The target is CutA1, a divalent ion tolerance protein from Coraliomargarita.

Target sequence: MSTGLCIGWTTIGSESAACELARELIACGLVACVQLEGPVRSMYKWDGRLCDEVEWRLMLKFAEAQSEAVEAKILHLHPYVTPEWVVVRADQVSLQYLNWVLGE

Starting nanobody, numbered sequentially along the chain: QVQLQESGGGLVQAGGSLRLSCAASERNLDTYVVGWFRQAPGREREFLAQIKLSNDLPYYAESVKDRTTISRDNAKNTVYLEMNNLNADDTGIYFCAATRNQPGFSAPNYKYWGQGTQVTVSS

This is the structural model for those sequences.
């Protein structure tokens, strides 16, 4: 069963940009929490070439009801044209934490 | 098919400024990012700045952000790079590049490249 809590991830090649994005998302009330971690090493193929980059990861927690607004904000503010945005729904969340994220 | 042409390079005195132009052949670049890179002799291309053309969102490499501005003149289909307080380490070939699909800042993420313009900083 869905709890109504979503977790989303994106990455950016700059710690300062990650911090700025996190602040904007929290300030506008779209997400309850943003955790930054890094540096991480992102390895992938692009156009047949190996890419190997240092990035900072954002993990966001938000209500499922906000998911479309959060995605739109991420795609608008992210410096990449093709940013990572991956969302999962949490199957189990402790009750007090869930109530806080959902604003209940 | 995007063709890019840099201009504005040349000899600059230390402490001076540069203003480079990147003219694009394609009129509709709203889904693109345009970036600037430089390459010193014997070094790999270094990301300097980019501007996402859908909303004119600029982004700067940490090493240069305090003295660099990227901007766009949509009427002229041209992107500009301005950099102040130049020193000898800024000598190199400056490239503009563009792409529509970009998962990161590095040079391999950019599909279209200009031929480059030489900037030489003298004391």
């Amino acid at each position: 069963m869905s709890t109504g809590l979503c977790i989303g991830w994106t990455t950016i090649g700059s710690e300062s940009a990650a911090c700025e994005l996190a602040r904007e998302l929290i300030a506008c009330g779209l997400v309850a929490c943003v955790q930054l971690e890094g540096p991480v090493r992102s390895m992938y193929k692009w156009d047949g070439r190996l890419c190997d980059e240092v990035e900072w990861r954002l993990m966001l927690k938000f209500a499922e009801a906000q998911s479309e607004a959060v995605e739109a904000k991420i795609l608008h503010l992210h410096p990449y044209v093709t940013p990572e945005w991956v969302v999962v729904r949490a199957d189990q969340v402790s009750l007090q934490y869930l109530n806080w994220v959902l604003g209940e | 098919q995007v063709q890019l042409q840099e201009s504005g390079g040349g000899l600059v005195q230390a402490g001076g400024s540069l203003r480079l132009s990147c003219a694009a052949s394609e009129r509709n670049l709203d889904t693109y990012v345009v970036g600037w890179f430089r390459q010193a002799p014997g070094r790999e291309r270094e990301f300097l700045a980019q501007i996402k053309l859908s909303n004119d969102l600029p982004y700067y490499a940490e090493s240069v952000k305090d003295r660099t501005t990227i901007s766009r003149d949509n009427a002229k289909n041209t992107v500009y790079l301005e950099m102040n307080n130049l020193n000898a380490d800024d000598t190199g070939i400056y490239f503009c590049a563009a792409t529509r699909n970009q998962p990161g800042f590095s040079a391999p993420n950019y599909k279209y490249w200009g031929q480059g313009t030489q900037v030489t900083v003298s004391s």

All structures and binding outcomes described here are computational predictions, and none has been measured.

The Q102N mutant is predicted to bind about as well as the starting design. In the nanobody's CDR3, Gln102 lies against target Val81 and hydrogen bonds with Val81 and Thr82, largely through backbone atoms. Asparagine offers the same amide on a shorter side chain. It keeps a hydrogen bond to the Thr82 backbone and rests against target Tyr80, but gives up the Val81 contacts. Other contacts shift in both directions, with binder Phe105 reaching target Ser14 and Ala17 while binder Lys52 loses its bond to target His76. The exchanges appear to balance, and the starting design remains the parent sequence.

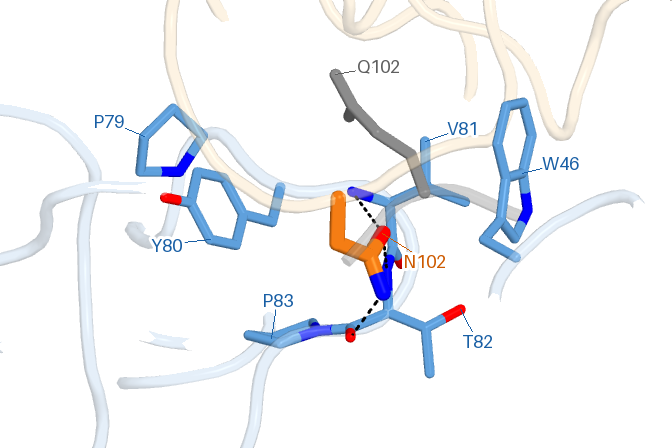
Q102N beside target Tyr80, Val81 and Thr82, with the old side chain in gray, the new one in orange and target residues in blue. In every panel, a dashed line is a polar contact in that particular model; the text follows the consensus of the predictions, so the two can differ.

R100M also leaves predicted binding essentially unchanged. Arg100 of CDR3 only grazes target Val81 and Thr82, and methionine does the same. Removing the positive charge probably matters little because it has no partner on the target. The parent sequence keeps its arginine.

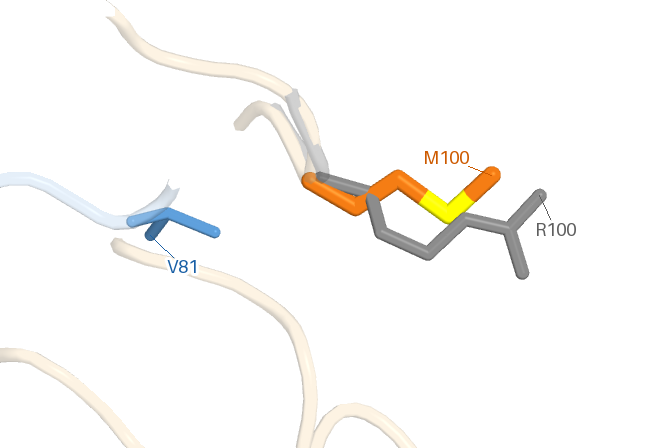
R100M near target Val81.

With T99Y, the result is a large predicted loss. Thr99 of CDR3 makes no lasting contact with the target, and the tyrosine mutant cannot be placed reliably in a complex, so contacts do not explain the result. One possibility is that the bulky ring disturbs the conformation of CDR3, which a small residue here allows. The replacement is dropped.

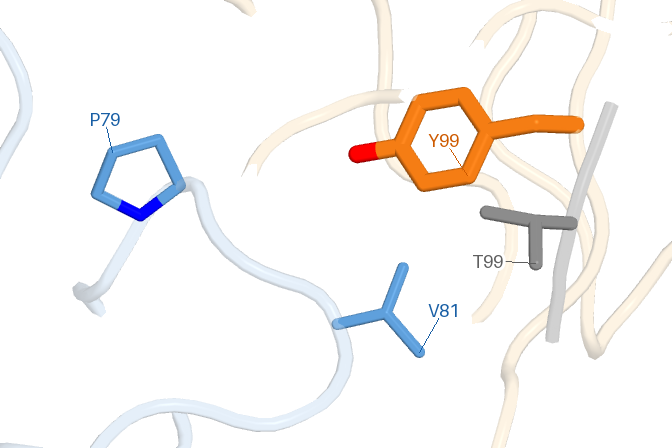
T99Y with target Pro79 and Val81.

The R100N replacement makes no appreciable difference to predicted binding. Like arginine, asparagine merely brushes target Val81. Next to it, binder Asn101 trades a hydrogen bond with target Trp46 for one with Thr82, while binder Lys52 gains contact with target Pro79 and binder Phe105 loses target Ile12. Position 100 seems to lie at the margin of the interface, and the parent sequence stands.

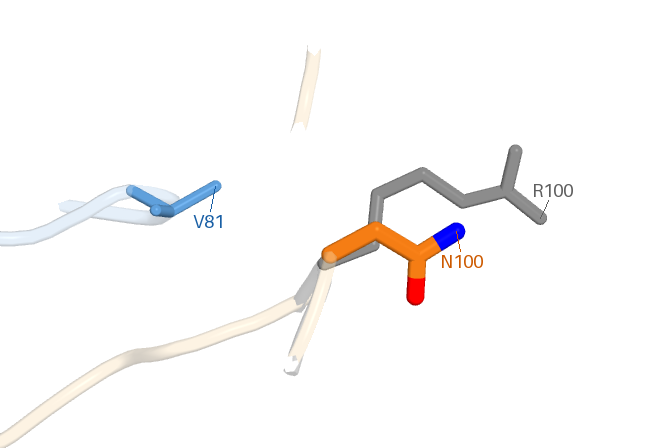
R100N near target Val81.

Q102I brings a clear predicted loss. The hydrogen bonds of binder Gln102 to target Val81 and Thr82 give way to a complex too uncertain to interpret. Isoleucine has no side-chain amide to offer the target backbone, and its branching close to the main chain might also hinder the local fit. It is not adopted.

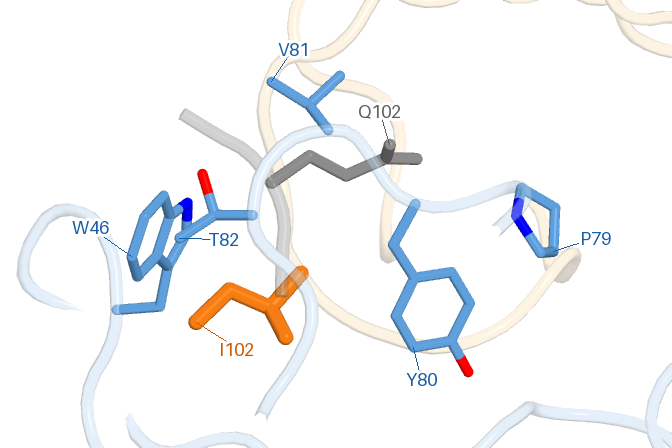
Q102I beside the target segment from Pro79 to Thr82, with Trp46.

A clear predicted loss also follows Q102M, again without a dependable binding geometry. Methionine is unbranched and close to glutamine in length, so branching cannot account for both losses. Since asparagine is tolerated and both hydrophobic residues are not, the likelier requirement is a polar group that can hydrogen bond to the backbone of the target's Val81–Thr82 loop. The parent sequence retains Gln102.

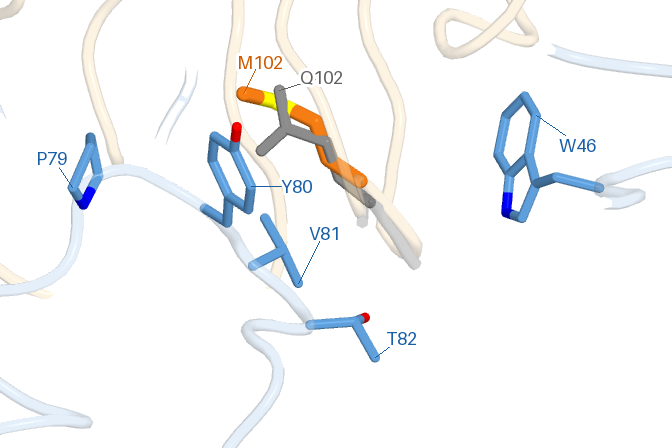
Q102M with target Trp46, Tyr80, Val81 and Thr82.

Y59H gives a clear predicted gain. In CDR2, Tyr59 hydrogen bonds to target Ser14 and lies against Ala17 and Pro79. Histidine keeps only the Pro79 contact, so the contacts alone do not explain the improvement. The smaller ring may sit more easily between the proline and the start of the target helix carrying Ala17, and the tyrosine's hydrogen bond appears dispensable. This mutant becomes the parent sequence.

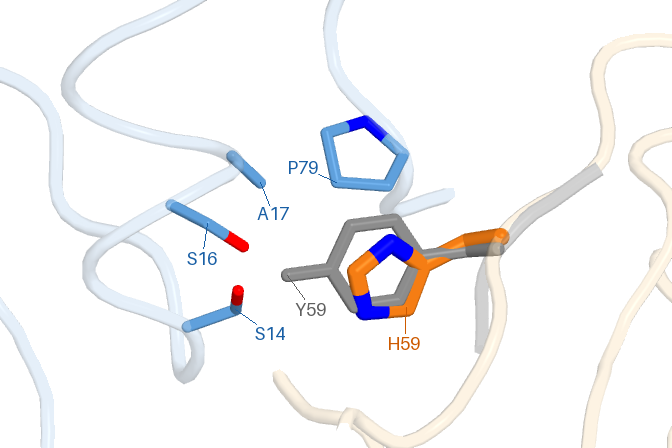
Y59H among target Ser14, Ser16, Ala17 and Pro79.

On this background, P103R yields another clear predicted gain. Pro103 of CDR3 rests on the target's aromatic strand residues Tyr44 and Trp46. Arginine preserves both contacts, and adds a hydrogen bond to target Thr11 and salt bridges to Glu55 and Glu84. Its chemistry suits a site with aromatic rings beside acidic groups, since the long aliphatic stem can lie along the rings while the guanidinium reaches the carboxylates. These additions apparently outweigh the loss of a main-chain hydrogen bond between binder Gln102 and target Val81. Arg103 joins His59 in the parent sequence.

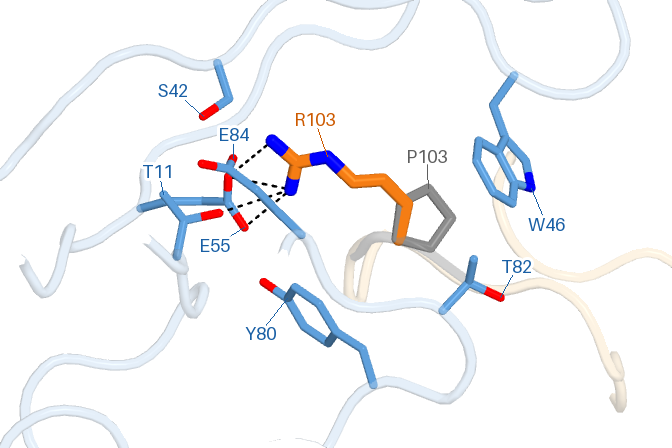
P103R with target Thr11, Trp46, Glu55 and Glu84.

The G104F mutant shows a clear predicted loss. Gly104 of CDR3 has only glancing contact with target Tyr44, Glu53 and Tyr80, whereas phenylalanine presses against Ser42, Tyr44, Glu53 and Glu55. The new contacts come at a cost to its neighbours: binder Arg103 leaves Tyr44, binder Asn109 loses its hydrogen bond to Glu53, and binder Gln102 loses one to target Thr82. The ring probably crowds the loop and places a nonpolar group among carboxylates. Glycine stays.

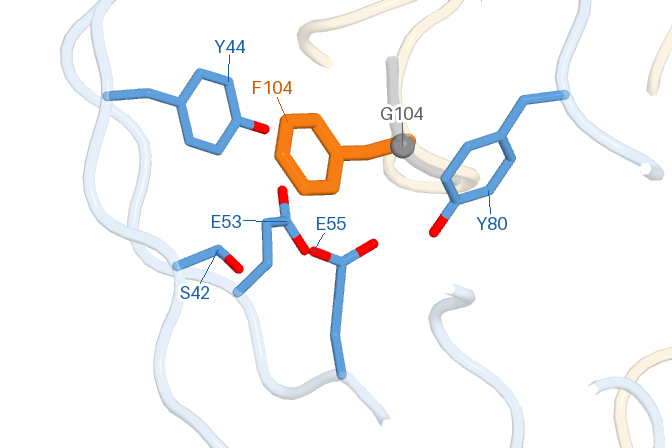
G104F with target Ser42, Tyr44, Glu53 and Glu55.

Combining two CDR3 replacements, Q102N + F105H, produces a clear predicted gain. Asn102 loses the side-chain packing against target Val81 but stays on Tyr80, bonds to the Val81 backbone, and pairs its main chain with both Val81 and Thr82. Phe105 had lain against target Ile12, Gly13, Pro79 and Tyr80. Histidine keeps Gly13 and turns to the strand bearing Glu53, contacting that residue, bonding to it through its own main chain, and hydrogen bonding to the backbone of Val54. An imidazole can meet such polar groups in a way that a phenyl ring cannot.

Elsewhere, binder Leu57, His59 and Glu62 gain contacts with target His78, Gly13 and Ser14, respectively, while binder Val33 leaves target Val81 and some contacts with target His76 disappear. Q102N was neutral in an earlier background, but neither replacement is tested alone in this one, so the gain belongs to the pair. Both enter the parent sequence.

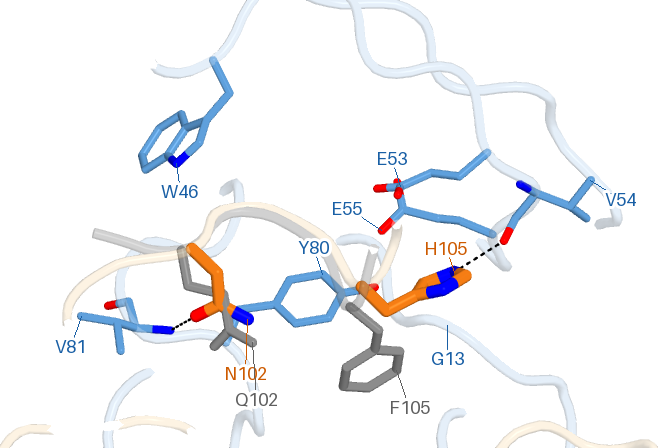
Q102N + F105H with target Gly13, Glu53, Val54, Tyr80 and Val81.

N55G + Y110K leads to a large predicted loss. In the parent sequence, Asn55 of CDR2 hydrogen bonds to the backbone of target His76, and Tyr110 of CDR3 only skims target Arg49. No trustworthy complex emerges for the mutant. Glycine removes the bonding amide and may loosen CDR2, while lysine replaces a ring that could support CDR3 and puts a positive charge near the target arginine. Either could be responsible, and neither is kept.

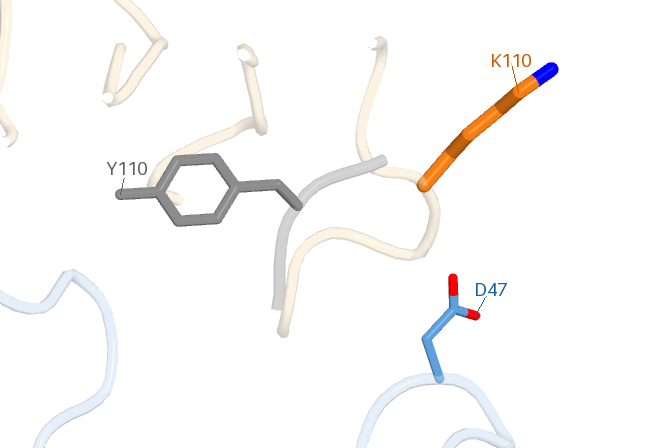
Y110K near target Asp47, with the mutant laid onto the parent sequence's pose.

For N55Q + N109D, the predicted loss is again large, and the mode of binding is left unresolved. Glutamine lengthens the side chain that reached the backbone of target His76. Asn109 of CDR3 had hydrogen bonded to target Tyr44 and touched Trp46, and aspartate would remove its side-chain donor and bring a negative charge close to target Glu53. This mutant and the previous one both alter Asn55, but each carries another replacement, so that position cannot take the blame alone. The parent sequence is unchanged.

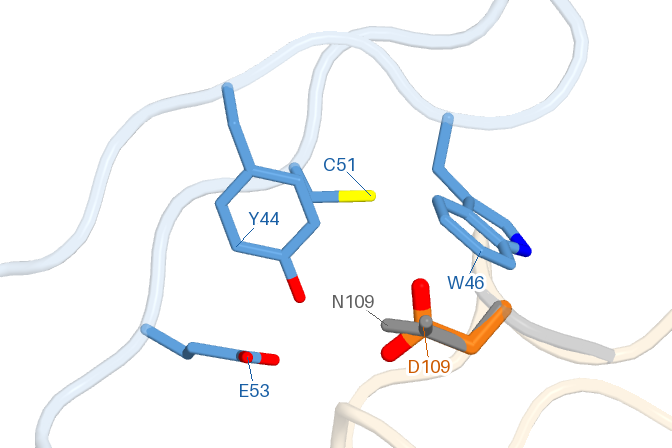
N109D with target Tyr44, Trp46 and Glu53, with the mutant laid onto the parent sequence's pose.

R103L results in a clear predicted loss. Leucine still lies against target Tyr44 and Trp46 and also touches Thr82, but it cannot make the arginine's hydrogen bond to Thr11 or its salt bridges to Glu55 and Glu84. Proline, leucine and arginine all contact the aromatic pair, which suggests that arginine's advantage comes from its charged tip. Arg103 is retained.

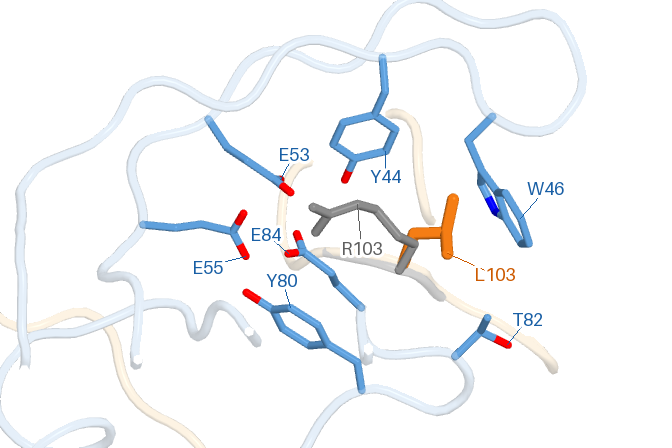
R103L with target Tyr44, Trp46, Glu55, Thr82 and Glu84.

A large predicted loss accompanies H105A. Alanine holds none of the histidine's contacts with target Gly13, Glu53 and Val54. The effect spreads to CDR2, where Gln50 loses its hydrogen bond to target Pro79, Leu57 leaves target His78, and His59 leaves target Gly13. New contacts, including a salt bridge from binder Lys65 to target Glu20, do not compensate. A ring at position 105 appears to help seat the whole interface, and histidine remains in the parent sequence.

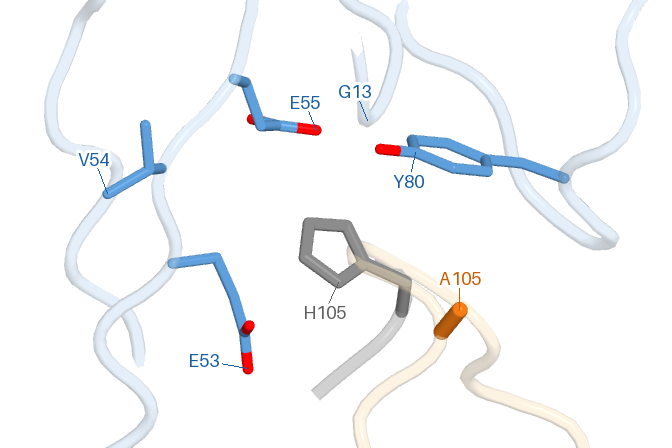
H105A with target Gly13, Glu53, Val54 and Tyr80.

Predicted binding holds steady with R100I. Isoleucine, like the arginine it replaces, has only marginal contact with target Val81. Charged, polar and hydrophobic residues have now behaved alike here, as expected of a side chain that contributes little to the interface. The replacement is not carried forward.

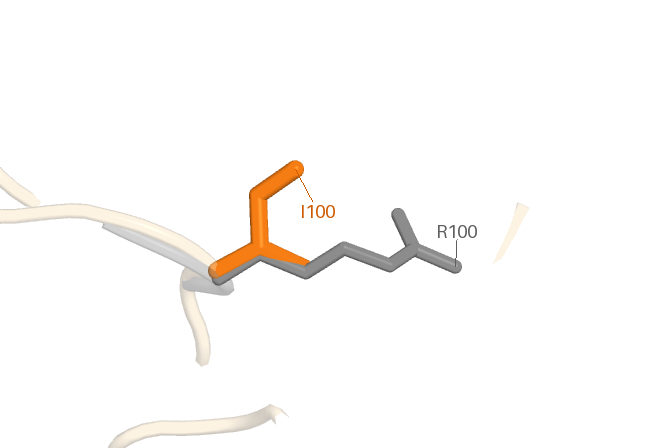
R100I, with no target residue close enough to be drawn.

K52R + H105F gives a clear predicted loss. Lys52 of CDR2 hydrogen bonds to the backbone of target His78. Arginine keeps that bond, adds others to the backbones of Leu75 and Tyr80, and touches Pro79. Phe105 returns to target Ile12, Gly13, Pro79 and Tyr80 and keeps the main-chain bond to Glu53, but cannot make the histidine's bond to Val54. The contacts that binder Leu57, His59 and Glu62 gained with Q102N + F105H also vanish. This is consistent with a preference for histidine at 105, although the effect of Arg52 cannot be separated. The parent sequence keeps Lys52 and His105.

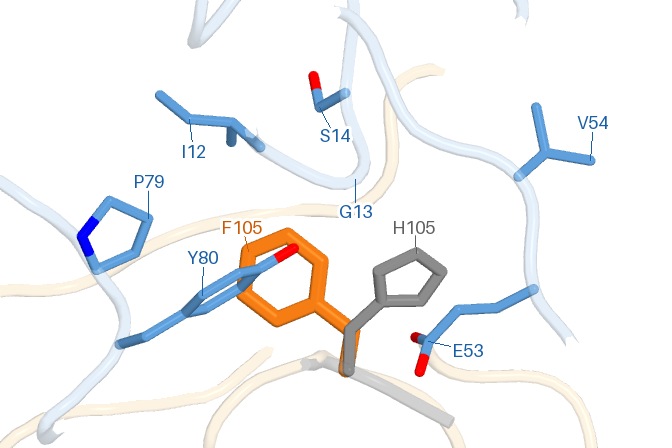
The H105F replacement with target Ile12, Gly13, Glu53, Val54, Pro79 and Tyr80.

The best design overall carries Y59H + Q102N + P103R + F105H. It shows a large predicted gain over the starting nanobody, and its interface is modelled with confidence.

Final sequence: QVQLQESGGGLVQAGGSLRLSCAASERNLDTYVVGWFRQAPGREREFLAQIKLSNDLPHYAESVKDRTTISRDNAKNTVYLEMNNLNADDTGIYFCAATRNNRGHSAPNYKYWGQGTQVTVSS

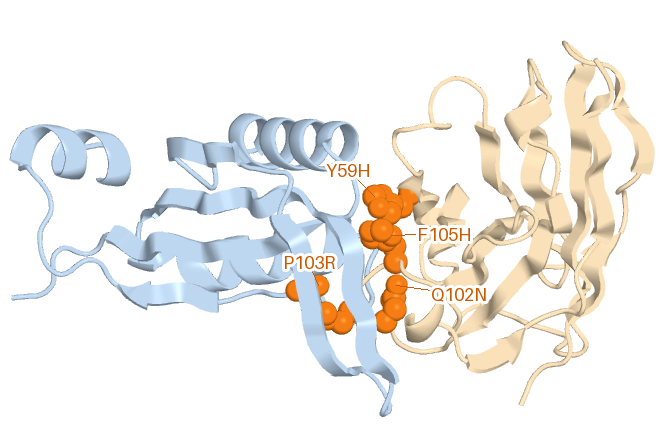
The final complex, with the target in pale blue, the nanobody in pale orange and the side chains that differ from the start as orange spheres.

For this target, the predictions favor a CDR3 that matches polar groups precisely. Position 102 calls for an amide side chain against the backbone of target Val81 and Thr82. Position 103 is best served by arginine, which spans target Tyr44 and Trp46 and reaches Glu55 and Glu84. Glycine at 104 leaves room for the loop, and histidine at 105, in the company of Asn102, engages target Glu53 and Val54. Binder Ser106 and Asn109 add hydrogen bonds to target Glu53 and Tyr44. In CDR2, Gln50, Lys52 and Asn55 bond to the backbone of target Pro79, His78 and His76, although their separate contributions are untested, and histidine is preferred to tyrosine at 59, against target Pro79.

Position 100 accepts varied side chains without predicted benefit. The models disfavor bulky aromatics at 99 and 104, hydrophobic residues at 102, loss of the charge at 103 and truncation to alanine at 105. The paired replacements at 55 and 109, at 55 and 110, and at 52 and 105 are also best avoided. Additional contacts are not enough by themselves, and the predictions favor those that fit the target's chemistry while leaving neighbouring interactions largely in place.